The target is a DUF3244 domain-containing protein.

Target sequence: MKKLLTIFLMIMAVAIQSFADETKTSPSTEKVGLDYKNSNQSVPTHRAPARIDLNVYYDAEAQIITVTYSGKADGDVYLYLNETLVDYDTEINTSFSLPSPTGLYRIEIITDNWTASGYLEL

Starting minibinder sequence: NEEEEEESILIILFRLTFETPEGTYIINFKIKIKVEVNEDGTIRIKITFKIAVFFIDENGDVYLLFIIRYTFEFEFDEDDQ

Here is the predicted structure of the unmutated complex.
């Protein structure tokens, strides 16, 4: 069982190396705006009440959304396409491959103390 | 600044696309490797493997067929070299 998983991971690594020779990303990365809501607040604010180093980036060439976060809160991240859940992660620092080049994406980051959300219309 | 725990994260994304007369299948592979080095010298390695499979019909509507997710976690002390 562990041998099979190791072989699969090695195959994946080799496949990625084959694509990496062609995948120089251009600097066309777009920052996704975020709205924040503290726990027990009903109205989102555009500014975080405390400093939260959370950023969401969209790479159109790679079709990837990346979430970067330097804080210590634990949280979940959800990705919706036209309000259908299409991906998620249980760690805030993550990246998602987008299944469609068109549509309305919504990303939502939920922690015990705050929630952030942003939209990306393609 | 407090005493720091060091953290390194590597994310590898890979996509396969199969076009058929009925629509398009997309397979997204994700490997996430997280390495944490604690102040006492312990090392934690977490590897998450995820496969997500989508179908896109002729109208462009996206259907999530399934997700497989598997996580490995390893922890090493200084004595384990």
């Amino acid at each position: 069982m562990k041998k099979l998983l190791t072989i699969f991971l090695m195959i994946m690594a080799v496949a990625i190396q084959s694509f990496a020779d062609e995948t120089k990303t251009s600097p066309s990365t777009e920052k996704v705006g975020l709205d924040y809501k503290n726990s027990n607040q009903s109205v989102p604010t555009h500014r975080a009440p405390a400093r939260i180093d959370l950023n969401v980036y969209y790479d159109a060439e790679a079709q990837i959304i990346t979430v970067t976060y330097s804080g210590k809160a634990d949280g979940d991240v959800y990705l919706y396409l036209n309000e259908t859940l299409v991906d998620y992660d249980t760690e805030i620092n993550t990246s998602f491959s987008l299944p469609s080049p068109t549509g309305l994406y919504r990303i939502e980051i939920i922690t015990d103390n705050w929630t952030a959300s942003g939209y990306l219309e393609l | 600044n407090e005493e720091e725990e060091e953290e390194s994260i590597l994310i590898i994304l890979f996509r396969l696309t199969f076009e058929t007369p009925e629509g398009t299948y997309i397979i997204n592979f994700k490997i996430k490797i997280k390495v944490e080095v604690n102040e006492d010298g312990t090392i934690r390695i977490k590897i998450t493997f995820k496969i997500a499979v989508f179908f896109i019909d002729e109208n462009g509507d996206v259907y999530l067929l399934f997700i497989i997710r598997y996580t490995f976690e390893f922890e090493f002390d200084e004595d384990d070299q």

Every structure and every change in binding described here is a computational prediction, and none has been confirmed by measurement.

## Mutant 1

With budget only for mutations predicted to improve binding, does L13Y qualify?

It doesn't; predicted binding goes down. A larger aromatic side chain replaces leucine in the binder's first strand. Neither version has a reliable placement on the target, so contacts cannot explain the drop. The starting design remains the parent sequence.

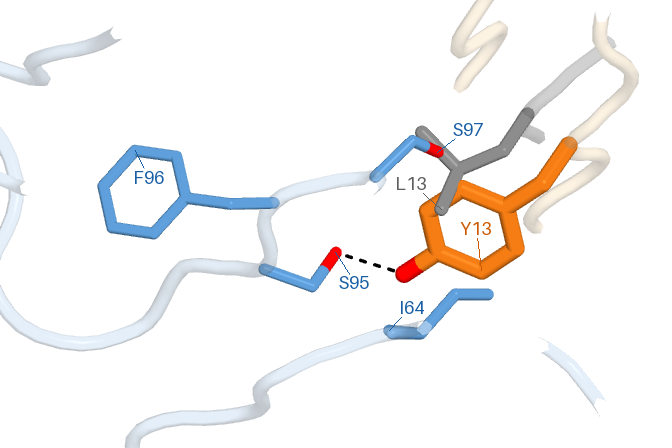
L13Y near target I64, S95, F96 and S97, with the old side chain gray, the new one orange and target residues blue. Here and below, any dashes link polar atoms that lie close in one sampled model; the discussion ignores those that don't recur across predictions.

## Mutant 2

How does predicted affinity change with I11L, K32E, V62R and R69Q?

It falls. I11L is a conservative swap in strand 1, while the others alter charges in strands 2 and 4. With no dependable model of either complex, the cause is unclear, and the mutations are dropped.

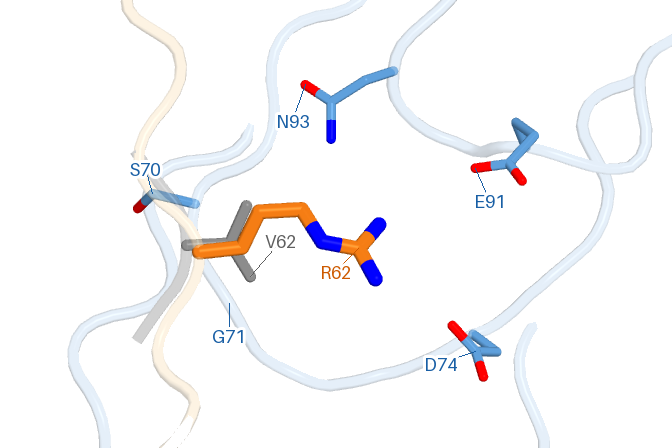
V62R near target S70, G71, D74, E91 and N93, with the old binder overlaid on the new pose.

## Mutant 3

Does F54Y improve complementarity with the target?

Yes, predicted binding improves, and the binder now settles into a defined position. Its Y54, in strand 3, hydrogen bonds to the target's V86 backbone and to D87, and rests against V86 and P99. Tyrosine adds only a hydroxyl, which probably anchors the ring where polar groups border a nonpolar patch. F54Y joins the parent sequence.

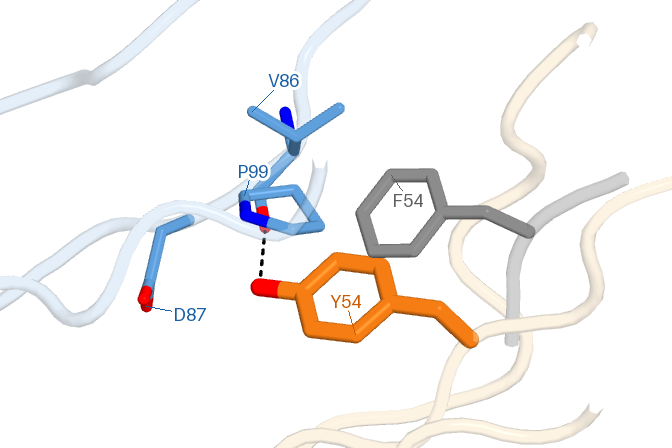
F54Y with target V86, D87 and P99.

## Mutant 4

Do L16G, F18V, F29R and K46T strengthen the binder's hold on the target?

No, predicted binding stays roughly where it was. Binder positions 16, 18 and 29, in strands 1 and 2, make no lasting target contact before or after, and K46T in strand 3 loses only a glancing touch on target E91. The binder shifts, and its F76 meets target M1. None of the mutations is kept.

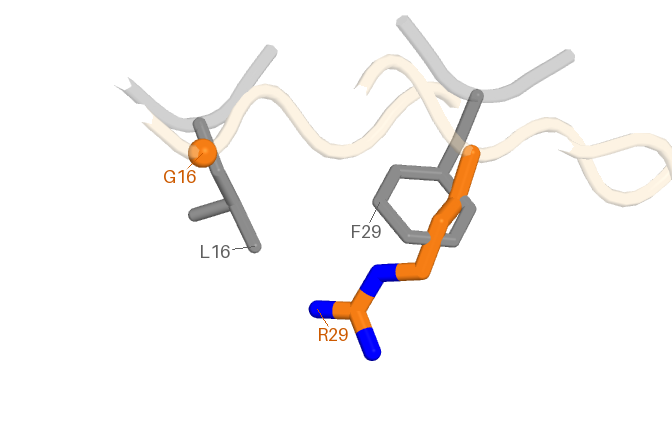
F29R and L16G, with the old binder overlaid on the new pose and no target residue close enough to draw.

## Mutant 5

If only a predicted gain justifies the expense, do I12Q and K50R qualify?

They don't; predicted binding is flat. In strand 3, R50 keeps lysine's salt bridge to target D87 and hydrogen bond to the Y88 backbone, and adds packing against Y88, suggesting that either positive side chain serves. In strand 1, Q12 just grazes target F19 as the binder shifts. The parent sequence stands.

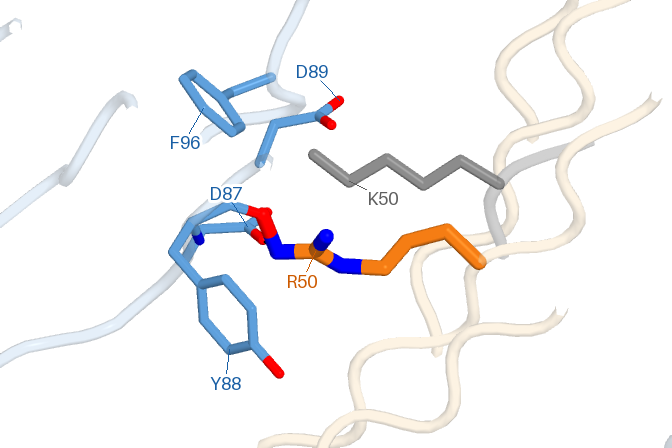
K50R with target D87, Y88, D89 and F96.

## Mutant 6

What happens to predicted affinity with R15K and E22Q?

It holds steady. Although the binder moves, K15 in strand 1 donates a hydrogen bond to the target's L98 backbone just as arginine does. Binder position 22 lies in a loop and engages the target in neither form. Both mutations are set aside.

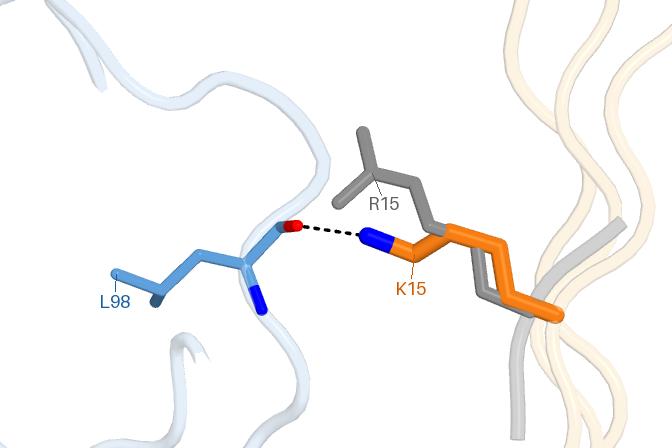
R15K with target L98, the old binder overlaid on the new pose.

## Mutant 7

Do I12R and L13H make the interface more complementary?

Yes, predicted binding improves greatly. Both lie in strand 1. Where L13 rests only on target I64, H13 also lies against S95 and F96 and hydrogen bonds to S95; a compact polar ring plausibly suits this mixed surface. R12 bonds to the target's S18 backbone, whereas I12 has no stable partner. The binder shifts, and its R15 gains a hydrogen bond to target S97. Neither mutation can be credited alone, and both enter the parent sequence.

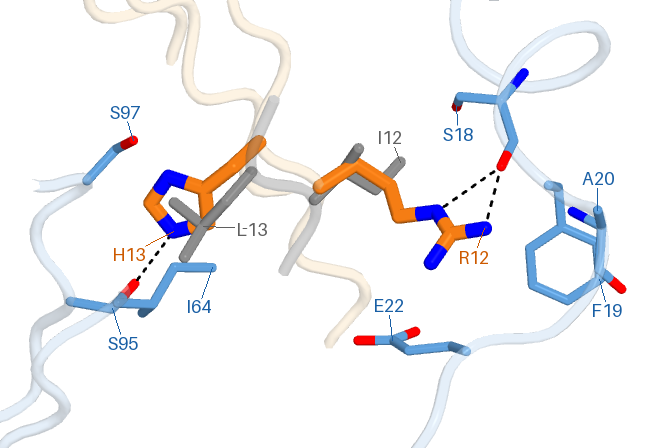
L13H and I12R with target S18, F19, I64, S95 and S97, the old binder overlaid on the new pose.

## Mutant 8

Does I47M tighten the binder's grip?

No, modelled binding is about the same. Neither side chain at this strand 3 position keeps contact with the target, which probably explains the indifference. I47 stays.

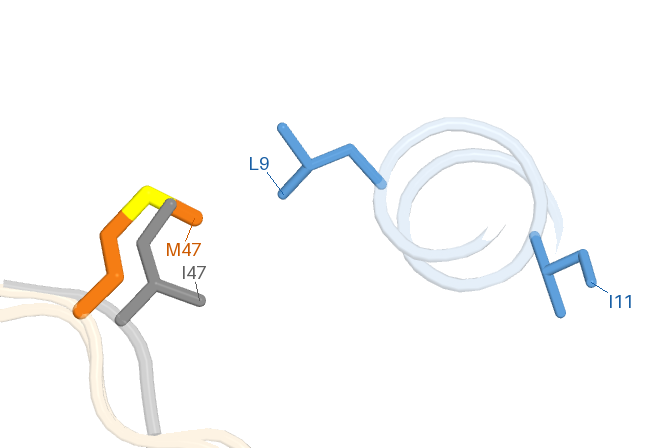
I47M with target L9 and I11.

## Mutant 9

On a budget reserved for predicted improvements, does R15L make the cut?

It doesn't; predicted binding drops sharply. Binder R15 hydrogen bonds to target S97 and the L98 backbone, while leucine merely brushes S97. Binder N28 also loses its packing against S97. Since lysine is tolerated in mutant 6, position 15 appears to need a long, positive hydrogen bond donor. R15 stays.

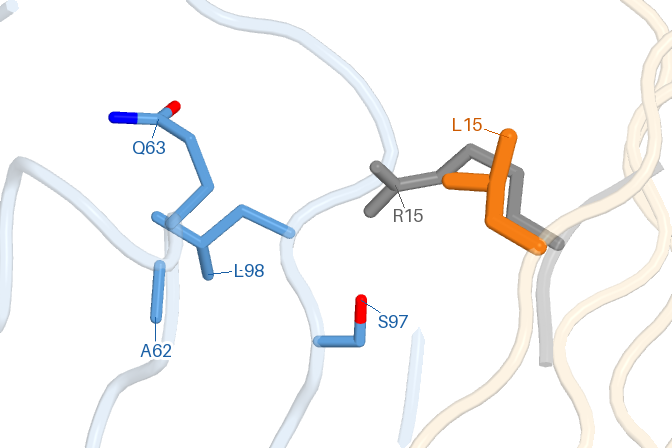
R15L with target A62, Q63, S97 and L98.

## Mutant 10

How does predicted affinity respond to L10M, F14Q, K50R and Y54R?

It falls steeply. In strand 1, M10 still rests on target F19, and Q14 newly skims A15 and S18. R50 adds a salt bridge to target D89. R54 forms one with D87 and bonds to the V86 and S97 backbones, but lacks tyrosine's packing against V86. Among other rearrangements, binder I67 leaves target D87.

With so much gained, the contacts do not readily explain the fall. Losing the aromatic ring is a plausible cause, though it is not tested alone. The parent sequence is retained.

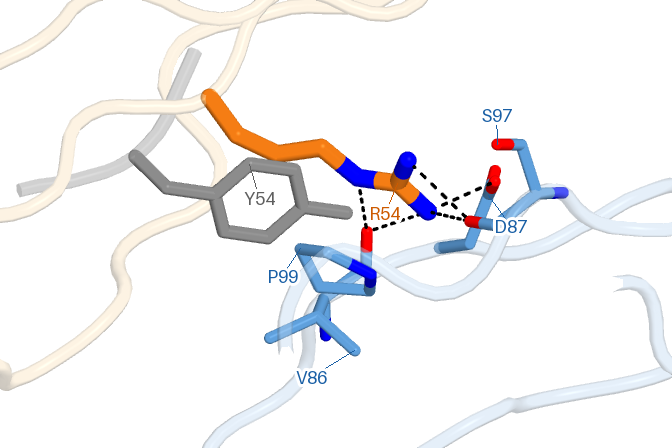
Y54R with target V86, D87, S97 and P99.

## Mutant 11

Do R12E, E19P, I26L and F29L improve the fit to the target?

Yes, predicted binding improves. In strand 2, L26 sits against target P99, which I26 hardly reaches, perhaps because leucine branches farther from the backbone. E12 gives up the bond to target S18, so that bond seems dispensable. Binder positions 19 and 29 have no persistent target contact in either form.

The binder shifts, and its R15 trades the target's L98 backbone for those of A62 and Q63. The contributions cannot be separated here, and all four mutations pass into the parent sequence.

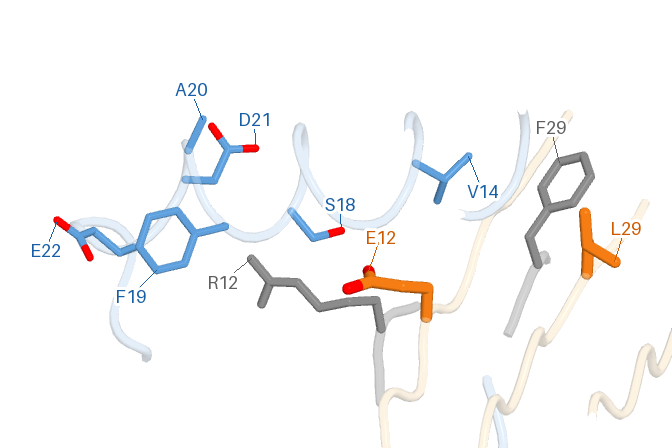
R12E and F29L with target V14, S18, F19, A20, D21 and E22.

## Mutant 12

Do F14Y, Y54F, V62F and I67V help the binder hold on?

No, predicted binding gets much weaker. F54 still lies against target V86 and P99 but cannot bond to the V86 backbone. In strand 4, F62 adds contact with target S100, and the shorter V67 loses D87. Binder position 14 stays unengaged, and R15 loses its backbone bonds to target A62 and Q63. Mutant 3 makes the missing hydroxyl a likely contributor. All four mutations are discarded.

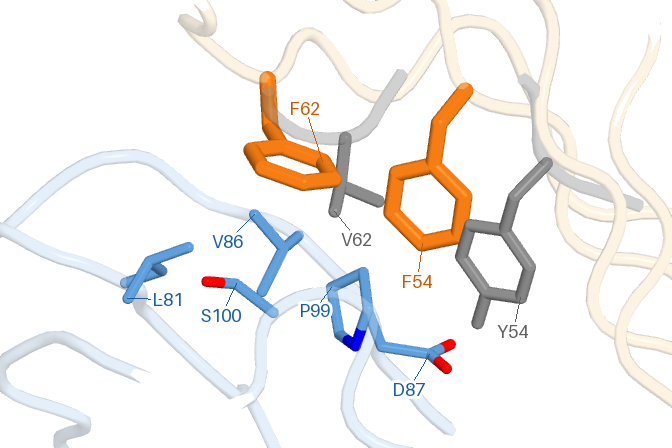
V62F and Y54F with target L81, V86, D87, P99 and S100.

## Mutant 13

If funds cover only predicted gains, do L29F and Q81N qualify?

They don't; predicted binding goes down. Restoring phenylalanine in strand 2 adds packing against target F8, while binder position 81, at the chain's end, has no steady partner either way. These contacts do not account for the loss. The parent sequence is unchanged.

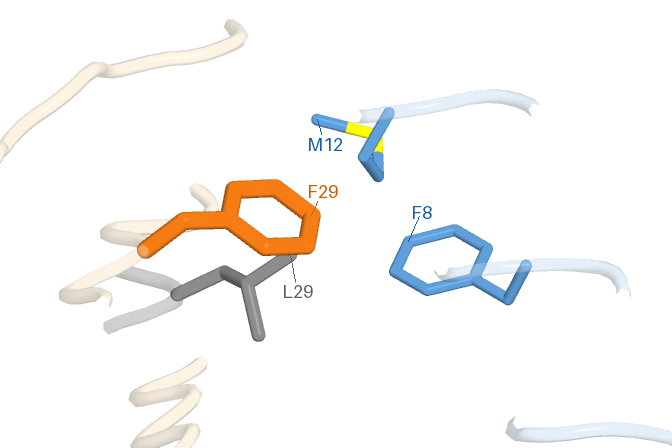
L29F with target F8 and M12.

## Mutant 14

Which way does predicted affinity move with L16V, I31T, V35I and R69P?

It falls. In strand 4, R69 forms a salt bridge with target D89 and bonds to the Y88 backbone. Proline does neither and, lacking a backbone NH, may also distort the strand. The other mutations, in strands 1 and 2, add only a faint touch between T31 and target I11, and the binder shifts. R69P is the likeliest cause, though not isolated. Nothing carries forward.

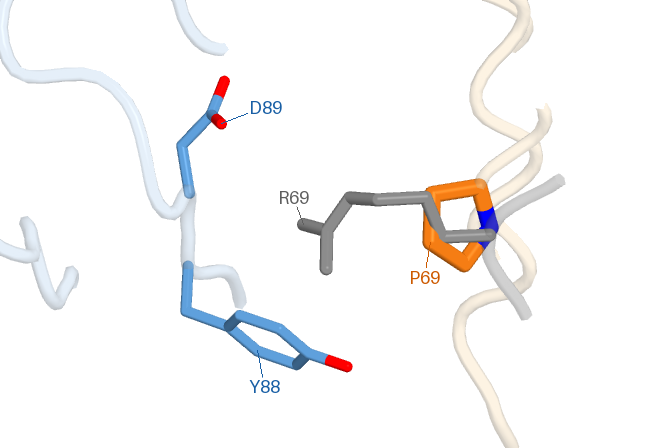
R69P with target Y88 and D89.

## Mutant 15

Does Q81N alone improve complementarity?

No, predicted binding is essentially unchanged. The binder shifts, but its last residue still makes no lasting target contact, and Q81 stays. This points to L29F as the source of the loss in mutant 13.

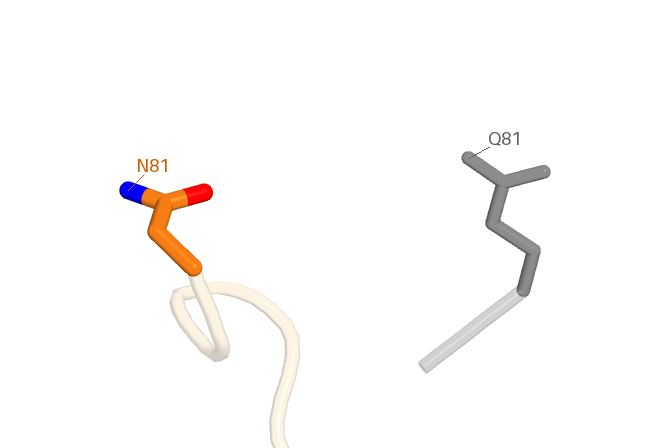
Q81N, with the old binder overlaid on the new pose and no target residue near enough to draw.

## Mutant 16

Do R15N, N28K, K30R and Y54L strengthen the hold on the target?

No, predicted binding is far weaker, and the binder docks differently. N15 loses the bonds to target A62, Q63 and S97. In strand 2, K28 leaves target S97 for D87 and Y88, while R30 keeps the D89 salt bridge but exchanges bonds to T94 and S95 for packing against T90 and E91. L54 abandons target V86 and P99 for Y88. Removing several anchors at once probably undoes the alignment. The mutations are rejected.

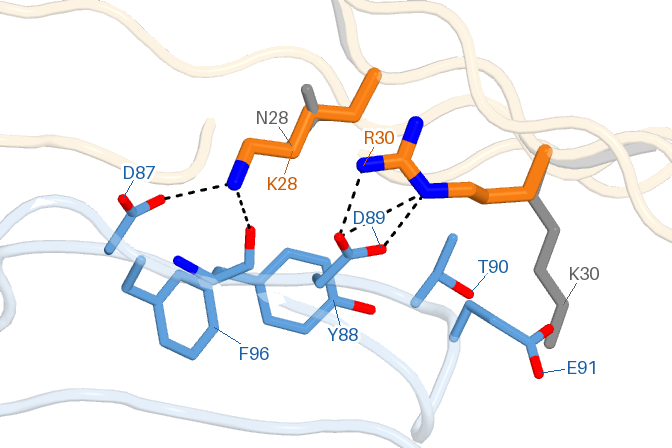
K30R and N28K with target D87, Y88, D89, T90, E91 and F96, the old binder overlaid on the new pose.

## Mutant 17

Do K32R and Q81N earn a place in a budget limited to predicted improvements?

They don't; predicted binding declines. Because Q81N alone is neutral, K32R in strand 2 is the probable cause. The binder shifts, yet both lysine and arginine form a salt bridge with target E91, so the contacts leave the reason open. The parent sequence keeps K32 and Q81.

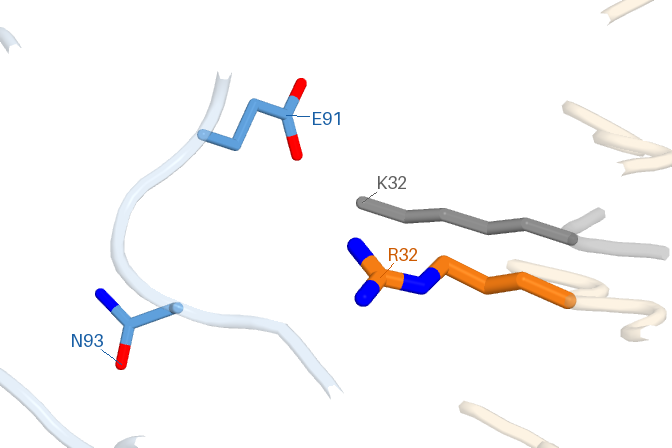
K32R with target E91 and N93.

## Mutant 18

What do F49L, K50L, L64V and F74L do to predicted affinity?

They lower it. L50 loses the salt bridge to target D87 and the bond to the Y88 backbone, while its neighbor at 49 remains out of contact. In strand 4, V64 still meets target V86, and L74 newly meets F8. As the binder shifts, its R15 returns from target A62 and Q63 to L98, its I67 leaves D87, and its I11 and K32 pick up T94 and D89, respectively. The lost charge at 50 is a reasonable suspect, though unproven. None of the mutations is adopted.

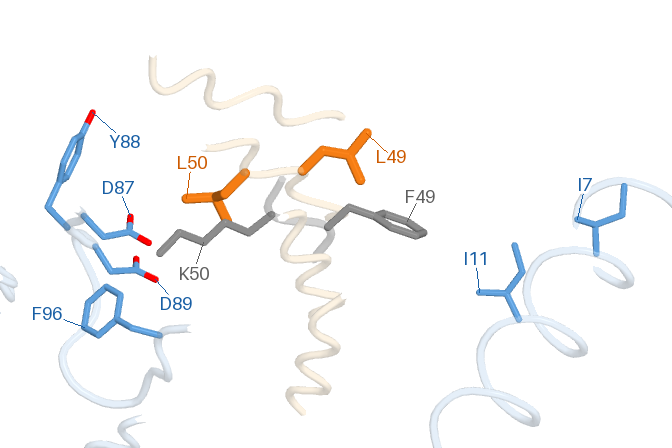
K50L and F49L with target I7, I11, D87, Y88, D89 and F96.

## Mutant 19

Do K50R, Y54F, V62W and L64Q give a better match to the target's surface?

No, predicted binding worsens greatly, and the binder can no longer be placed reliably. Y54F removes the hydroxyl near the target's V86 backbone, V62W adds bulk where valine meets target L81 and P99, and L64Q puts a polar group where leucine covers target V86. Any of these could contribute, while mutant 5 makes K50R less suspect. The parent sequence stands.

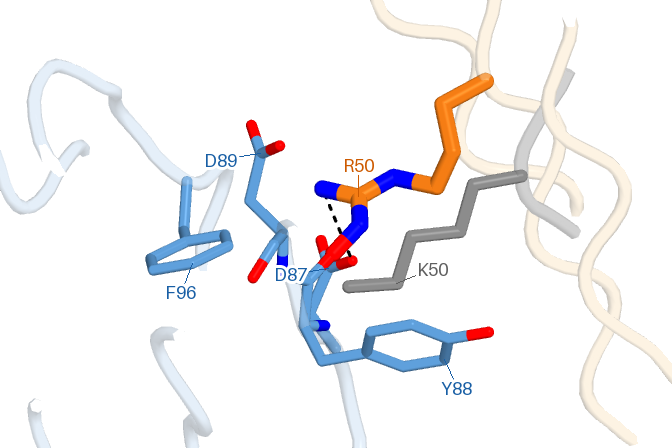
K50R with target D87, Y88, D89 and F96.

## What the predictions favor

The best design overall is mutant 11, which carries I12E, L13H, E19P, I26L, F29L and F54Y relative to the start. It has a confidently modelled interface and is predicted to bind far better than the starting design.

Final sequence: NEEEEEESILIEHFRLTFPTPEGTYLINLKIKIKVEVNEDGTIRIKITFKIAVYFIDENGDVYLLFIIRYTFEFEFDEDDQ

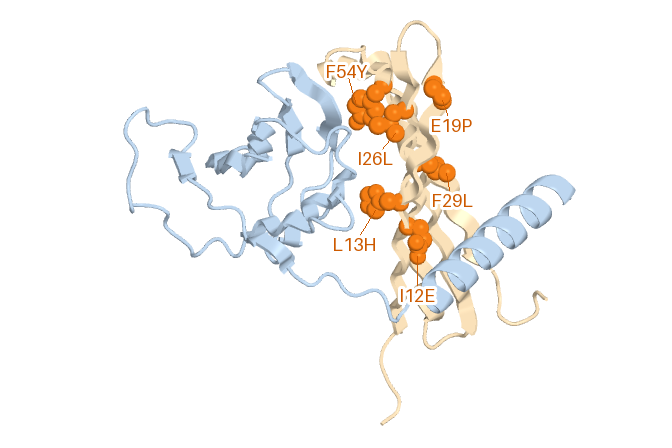
The final complex, with the target pale blue, the binder pale orange and side chains that differ from the start as orange spheres.

The predictions favor a binder sheet whose side chains hydrogen bond to the target's exposed backbone. The clearest evidence is for tyrosine at binder position 54, which bonds to target V86 and packs against V86 and P99, and for a long, positive donor at 15, where arginine reaches target A62, Q63 and S97. Binder H13 and N28 add polar contacts with target S95 and S97, though neither is tested alone.

The target's acidic stretch appears to want positive partners: binder K50 for D87, K30 and R69 for D89, and K32 for E91. Arginine seems acceptable at 50, but lysine is preferred at 32. Moderately sized aliphatic side chains at binder positions 26, 62, 64 and 67 cover target P99, L81, V86 and Y88.

The predictions argue against leucine at binder position 15 and phenylalanine at 29. Less directly, the combined mutants warn against replacing Y54, removing the positive charge at 50 or 69, or putting bulky aromatics at 62. Extra contacts alone, even salt bridges, are no assurance of better predicted binding.